# Editing a nanobody against an FCD domain-containing protein

The target was an FCD domain-containing protein from Sphingomonadales, and the sequence used here may be just one domain of it.

Target sequence: MASLATELPRQIQRVQEEVIPLYESLRGMPNVMVEPTIAMMKHACNEAIKAAASGDVIAMMRWHEELKGIEA

The binder was a nanobody, the single variable domain of a heavy-chain antibody. Residues are numbered sequentially along each chain shown, so no antibody numbering scheme applies.

Starting nanobody: QVQLVESGGGSAQPGGSLRLSCAVSGSNFSILVLGWFRQAPGKQRELVARIYRVGGITNYADSVKGRFTISRDNGWNTVYLQSNSLKPEDSAVYYCNVIIFDLDTKEIYEYWGQGTQVTVSS

Here is the predicted structure of the unmutated complex.
Amino acid sequence: MASLATELPRQIQRVQEEVIPLYESLRGMPNVMVEPTIAMMKHACNEAIKAAASGDVIAMMRWHEELKGIEA
Amino acid sequence: QVQLVESGGGSAQPGGSLRLSCAVSGSNFSILVLGWFRQAPGKQRELVARIYRVGGITNYADSVKGRFTISRDNGWNTVYLQSNSLKPEDSAVYYCNVIIFDLDTKEIYEYWGQGTQVTVSS
Repeated sequence: MASLATELPRQIQRVQEEVIPLYESLRGMPNVMVEPTIAMMKHACNEAIKAAASGDVIAMMRWHEELKGIEA
Repeated sequence: QVQLVESGGGSAQPGGSLRLSCAVSGSNFSILVLGWFRQAPGKQRELVARIYRVGGITNYADSVKGRFTISRDNGWNTVYLQSNSLKPEDSAVYYCNVIIFDLDTKEIYEYWGQGTQVTVSS
């Protein structure tokens, strides 16, 4: 609870500020199409934000696990 | 510094199979994208297959869909291309391609293998 309330925003911030920008920087490279990967990451962040705003703890736990699996 | 070592090329009969491997070695980098490209004589290099580290999303050229499968080992040190139902049109030099994030320089680099010949008899 205190851990989830702290950890979920931290994981959202990490994916938004570290992982997504790294993949976005690949857009200029020939023969690389990162948009499906970026869309997946943005969707996970958006769903986590919605879960936190609604106080849906089960959804928050699910999306916390999804975001933890996103590594650069 | 990243090194790529390709193997598994050679000759096949139509309908046969080959498994290409590309070993990726070096230190202090994160793999972002792994892929296979090919180039036949007189033609431009074309994408065959690629796999993205995040999500494991794959992409294939239409000409190989359903016949070729890209995969990797658990450690992301080796990328494979299982090439089934081979056709003479698949004859080409196949190149391993990797895009990495260098943890020392904080820059993105693209590396290419030396190429391995695949020849499918007509």

The site on the target was largely hydrophobic. One helical stretch contributed Val19, Leu22, Tyr23, Ser25 and Leu26, and another contributed Val34, Pro36, Thr37, Met40 and Met41. Between them ran a loop carrying Met29, Asn31, Val32 and Met33, while Ile70, Glu71 and Ala72 formed the tail of the chain. The nanobody met this surface with its three binding loops, CDR1, CDR2 and CDR3, and part of its framework.

All structures and outcomes here were computed, and none was confirmed by experiment. Each variant was built on and compared with the template, meaning the best design up to that point.

1. With p.Ile108Gly in CDR3, predicted affinity decreased. In the template, the nanobody's Ile108 had rested against the target's Leu22 and Leu26, a natural pairing of aliphatic side chains. The glycine variant gave no reliable binding pose, so its contacts could not be read. Glycine has no side chain to cover those leucines and also makes a loop more flexible, and either effect could have contributed. Ile108 stayed.

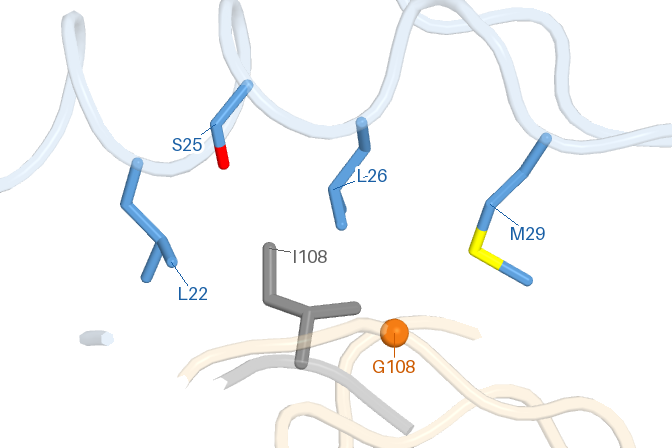
The p.Ile108Gly edit with target Leu22, Ser25, Leu26 and Met29, showing the old side chain in gray, the new residue in orange and the target's residues in blue. Dashes in these pictures mark polar contacts in a single prediction; some don't hold up in repeat predictions, and the text doesn't count them.

2. The CDR1 edit p.Leu32Val lowered predicted affinity. The nanobody's Leu32 had sat against Leu22, Tyr23 and Leu26 on one face of a target helix, whereas with valine the complex could not be modelled with confidence. Valine is also hydrophobic, but it is a carbon shorter and branches next to the backbone. It may have lacked the reach or shape to fill the same space, and the template kept its leucine.

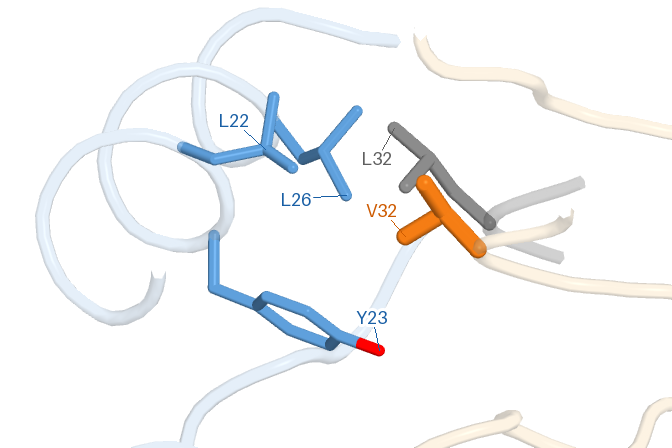
Position 32 of the nanobody in p.Leu32Val, drawn with target Leu22, Tyr23 and Leu26.

3. After p.Glu110Asp in CDR3, predicted affinity was essentially unchanged. Both the original glutamate and the shorter aspartate lay against the target's Met29. The edit preserved the negative charge, and methionine offers no opposite charge that would demand a precise reach. This contact seemed tolerant of a small change in length. With nothing gained, Glu110 remained in the template.

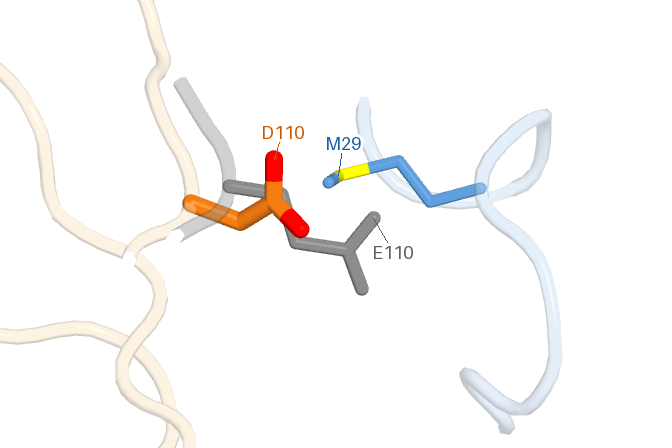
A close view of p.Glu110Asp beside the target's Met29.

4. Predicted affinity decreased with p.Leu32Phe in CDR1. The leucine's fit against target Leu22, Tyr23 and Leu26 gave way to a complex too uncertain to interpret. Phenylalanine brings more hydrophobic surface, but as a flat, rigid ring that needs more room. Since the smaller valine had also fared worse, the likely lesson was that this patch selected for shape as well as hydrophobicity. Leu32 was retained.

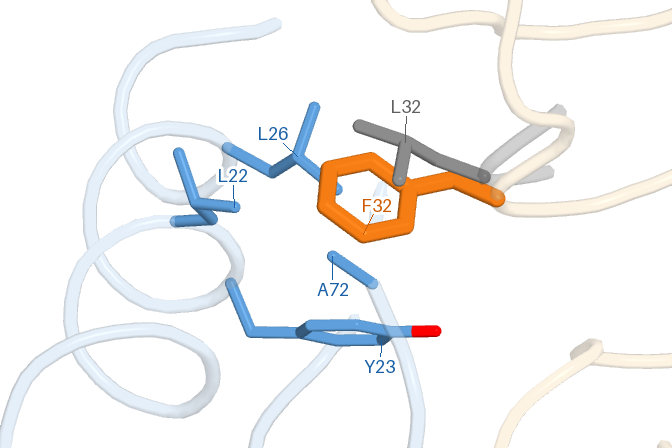
The p.Leu32Phe edit shown with Leu22, Tyr23, Leu26 and Ala72 of the target.

5. The edit p.Phe101Tyr in CDR3 increased predicted affinity. Phenylalanine had leaned on the target's Leu22, and tyrosine did the same, with no new hydrogen bond to the target. The contacts therefore did not explain the gain. One possibility is that the added hydroxyl suited a partly exposed position, letting the ring cover the leucine while its tip faced water. This variant became the template.

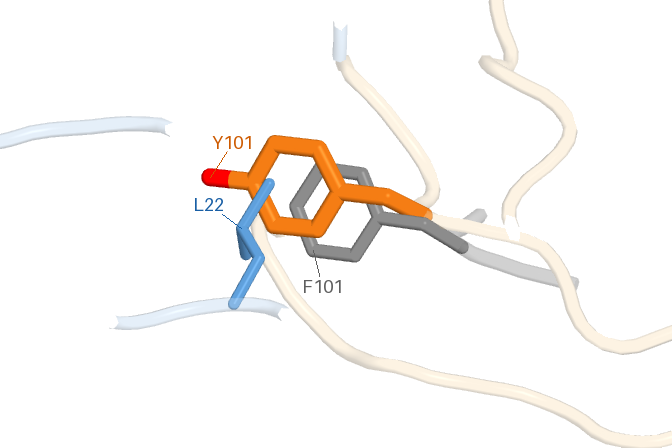
The nanobody's p.Phe101Tyr edit next to target Leu22.

6. With p.Ser30Val in CDR1, predicted affinity fell sharply. The nanobody's Ser30 had nestled against the target's last residue, Ala72, and hydrogen-bonded to its backbone. No trustworthy pose emerged for the valine variant. Valine both removes the hydroxyl and adds a branched hydrocarbon group, and this result alone could not separate the two effects. The template kept Ser30.

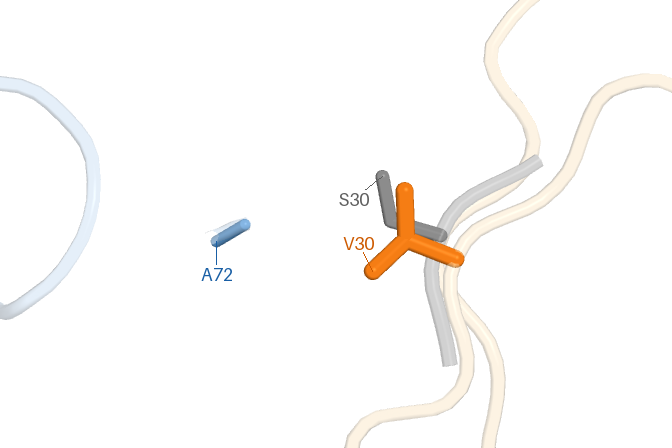
The p.Ser30Val edit and the target's Ala72 in close-up.

7. Predicted affinity increased with p.Leu103Arg in CDR3. The leucine had made no consistent contact with the target, whereas arginine formed a hydrogen bond to the backbone of target Ala72. Arginine is long and flexible and ends in a positively charged group rich in hydrogen-bond donors, a good match for backbone oxygen at the end of a chain. That reach probably gave an idle position something useful to do. Arg103 joined Tyr101 in the template.

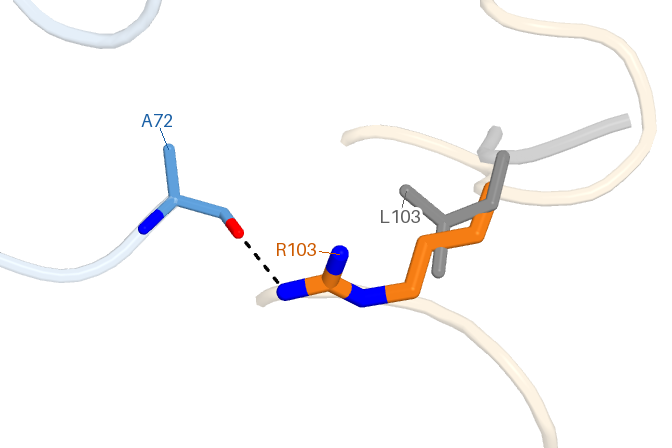
Position 103 of the nanobody in p.Leu103Arg, with Ala72 of the target.

8. The CDR1 edit p.Ser30Val, now made on the template carrying Arg103, produced a large decrease in predicted affinity. This time the pose could be read. Valine still touched the target's Ala72 but could not make serine's hydrogen bond to its backbone. Elsewhere, the nanobody's Asn59 lost contact with target Met33. That second change suggested that a branched side chain at position 30 disturbed how the nanobody sat, beyond removing a local bond. The edit was discarded.

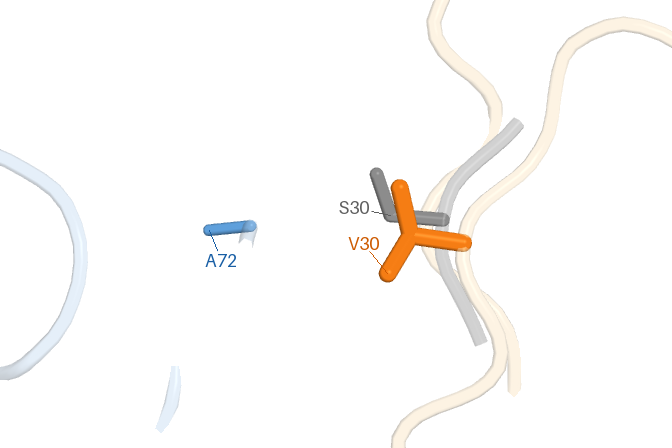
A close-up of p.Ser30Val drawn with target Ala72.

9. For p.Val54Tyr in CDR2, predicted affinity dropped steeply. The nanobody's Val54 had been tucked among target Tyr23, Thr37, Met41 and Ile70, with its own backbone hydrogen-bonded to Tyr23. Tyrosine still touched Thr37, Met41 and Ile70 but lost both the packing and the bond with Tyr23. The nanobody's Ile57 picked up a contact with target Met40, which evidently did not compensate. The large ring probably kept the loop from settling close to Tyr23, and Val54 stayed.

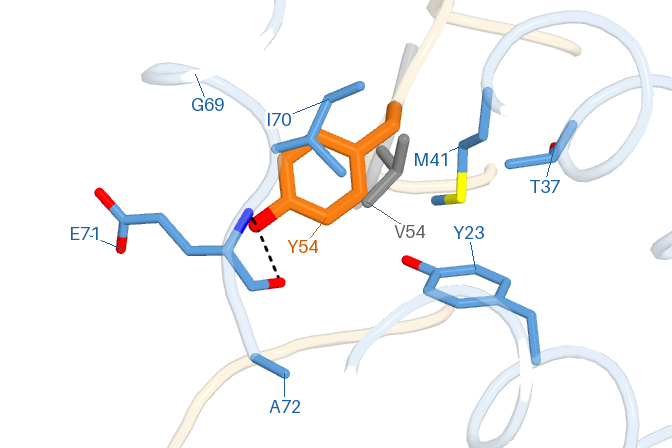
The p.Val54Tyr edit among target Tyr23, Thr37, Met41, Gly69, Ile70, Glu71 and Ala72.

10. The CDR3 edit p.Arg103Asn decreased predicted affinity. Arginine's hydrogen bond to the backbone of target Ala72 disappeared, and asparagine found no lasting contact in its place. Asparagine can donate hydrogen bonds too, but it is much shorter and uncharged. Together with the original leucine, it suggested that this position needed length, positive charge or both, and that polarity alone was insufficient. Arg103 was kept.

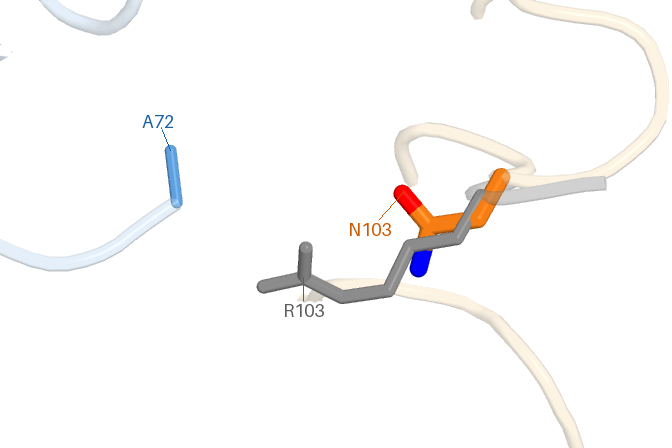
The nanobody's p.Arg103Asn edit shown with the target's Ala72.

11. Predicted affinity held about steady with p.Val54Ala in CDR2. Alanine kept the backbone hydrogen bond to target Tyr23 and still touched Tyr23 and Met41, though it no longer reached Thr37 or Ile70. Its neighbours engaged Tyr23 as well, the nanobody's Tyr52 by packing and Arg53 through a backbone hydrogen bond. Meanwhile, the nanobody's Ser30 let go of target Ala72 entirely, and its Leu47 lost touch with target Asn31. These gains and losses may have cancelled out. A smaller residue seemed much easier to accommodate here than a larger one, but the template kept Val54.

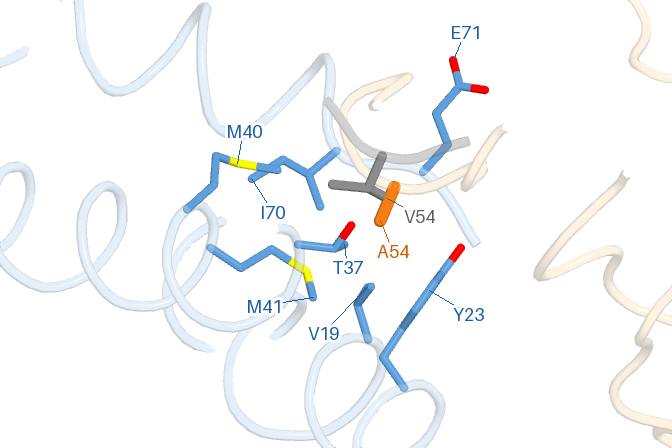
The p.Val54Ala edit with Val19, Tyr23, Thr37, Met40, Met41, Ile70 and Glu71 of the target.

12. With p.Arg50His in CDR2, predicted affinity rose. Arginine had hydrogen-bonded to the backbone of Asn31 in the target's connecting loop. Histidine preserved that bond and also packed against target Asn31 and Val32. Its compact ring combines nitrogen atoms that can hydrogen-bond with a flat face that can lie on a neighbour, which plausibly suited this loop better than a long, mobile side chain. The variant became the template, now carrying His50, Tyr101 and Arg103.

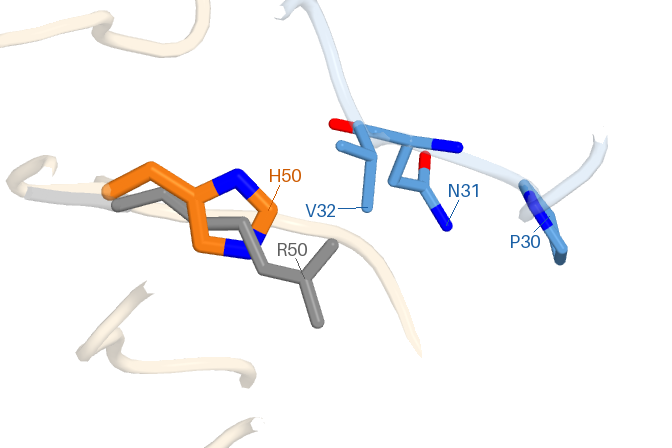
A close view of p.Arg50His beside target Pro30, Asn31 and Val32.

13. The CDR2 edit p.Ile57Leu made no appreciable difference to predicted affinity. Isoleucine and leucine both rested on the target's Pro36 and Thr37. The two are isomers, equal in size and similarly hydrophobic, and this patch apparently cared little about where the side chain branched. Ile57 remained.

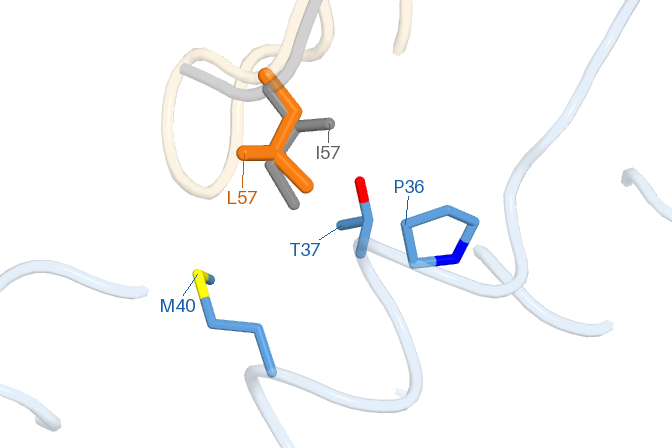
The p.Ile57Leu edit drawn with the target's Pro36, Thr37 and Met40.

14. On the template carrying His50, p.Val54Tyr in CDR2 decreased predicted affinity. Tyrosine touched target Tyr23 and Ile70 and made a hydrogen bond to the backbone of Glu71, while the nanobody's Ile99 gained a contact with target Leu26. However, valine's packing on Thr37 and Met41 was lost, along with its backbone hydrogen bond to Tyr23. So was a salt bridge that the template had between the nanobody's Arg53 and target Glu71. The backbone bond to Tyr23 had vanished in both tyrosine variants and survived with alanine, suggesting that close approach of the loop mattered more than added side-chain surface. Val54 stayed.

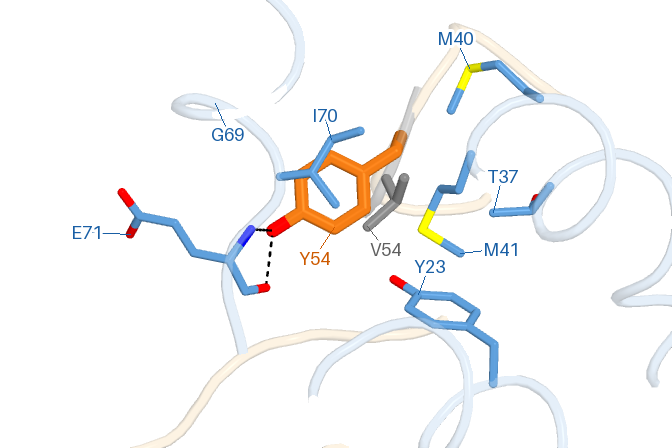
Position 54 of the nanobody in p.Val54Tyr, with target Tyr23, Thr37, Met40, Met41, Gly69, Ile70 and Glu71.

15. After p.Ser30Ala in CDR1, predicted affinity remained about the same. In this template, the nanobody's Ser30 touched target Ala72 without hydrogen-bonding to it, and alanine kept that contact. The hydroxyl was therefore dispensable, at least in this setting. This pointed to bulk or branching as the likelier reason for valine's steep losses, although those came on earlier templates. Ser30 was left in place.

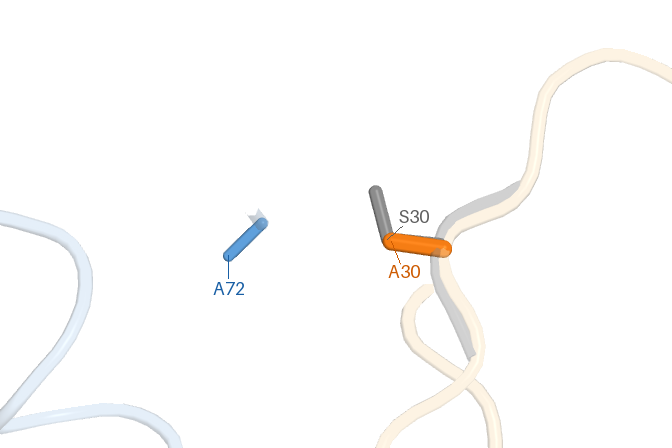
The p.Ser30Ala edit next to Ala72 of the target.

16. Predicted affinity decreased with p.Tyr52His in CDR2. The nanobody's Tyr52 had lain on target Met33 and Val34 and hydrogen-bonded to the Met33 backbone. Histidine kept Val34 but gave up Met33, instead touching Tyr23 and Thr37 and hydrogen-bonding to Thr37 and the backbone of Val32. The nanobody's His50 traded its packing on target Asn31 for Met33 and also bonded to the Val32 backbone, while its Leu32 gained a contact with target Leu22. The new contacts did not add up to a better design. Tyrosine's larger, less polar ring and its hold on Met33 were probably worth more, and Tyr52 was retained.

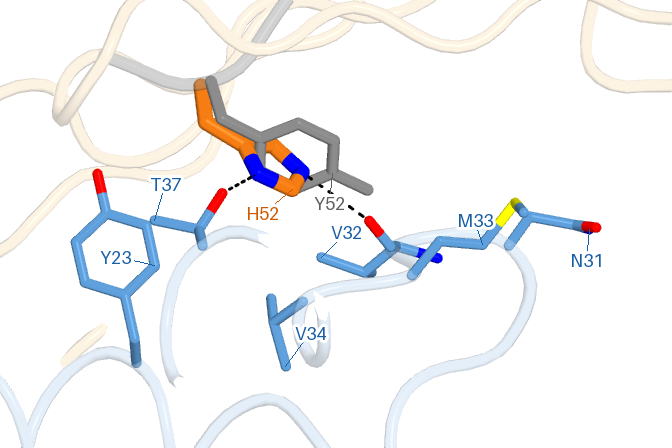
The p.Tyr52His edit among target Tyr23, Asn31, Val32, Met33, Val34 and Thr37.

The best design overall was variant 12, which carried p.Arg50His + p.Phe101Tyr + p.Leu103Arg. Its predicted affinity showed a large increase over the starting nanobody, and its interface was modelled with confidence. Arg103 no longer made a steady target contact in that model, so its bond to Ala72 may not be the whole explanation for its benefit.

Final nanobody: QVQLVESGGGSAQPGGSLRLSCAVSGSNFSILVLGWFRQAPGKQRELVAHIYRVGGITNYADSVKGRFTISRDNGWNTVYLQSNSLKPEDSAVYYCNVIIYDRDTKEIYEYWGQGTQVTVSS

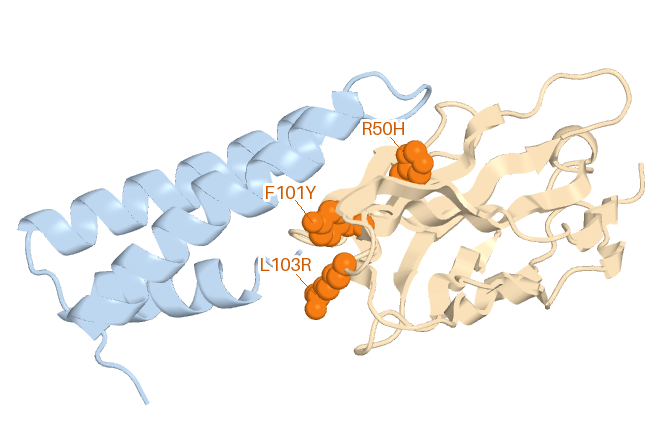
The whole final complex, with the target in pale blue, the nanobody in pale orange and the side chains that differ from the start as orange spheres.

Against this target, the predictions favored well-fitted hydrophobic cover for the helix bearing Leu22, Tyr23 and Leu26, supplied by the nanobody's Leu32, Tyr101 and Ile108. On the target's connecting loop, they favored rings that both pack and hydrogen-bond to backbone, with the nanobody's His50 at Asn31 and Val32 and its Tyr52 at Met33 and Val34. Position 54 did best with a small residue, valine or alanine, whose backbone could bond to target Tyr23. Near the target's tail, the preference was for serine or alanine at position 30 and a long, positively charged arginine at 103. Positions 57 and 110 tolerated the conservative swaps tried.

The predictions argued against added bulk at nanobody positions 30 and 54, a smaller or larger replacement for Leu32, glycine at 108, a short neutral side chain at 103 and histidine at 52. New contacts were not enough when they came at the expense of the backbone hydrogen bond to the target's Tyr23 or the grip on its Met33.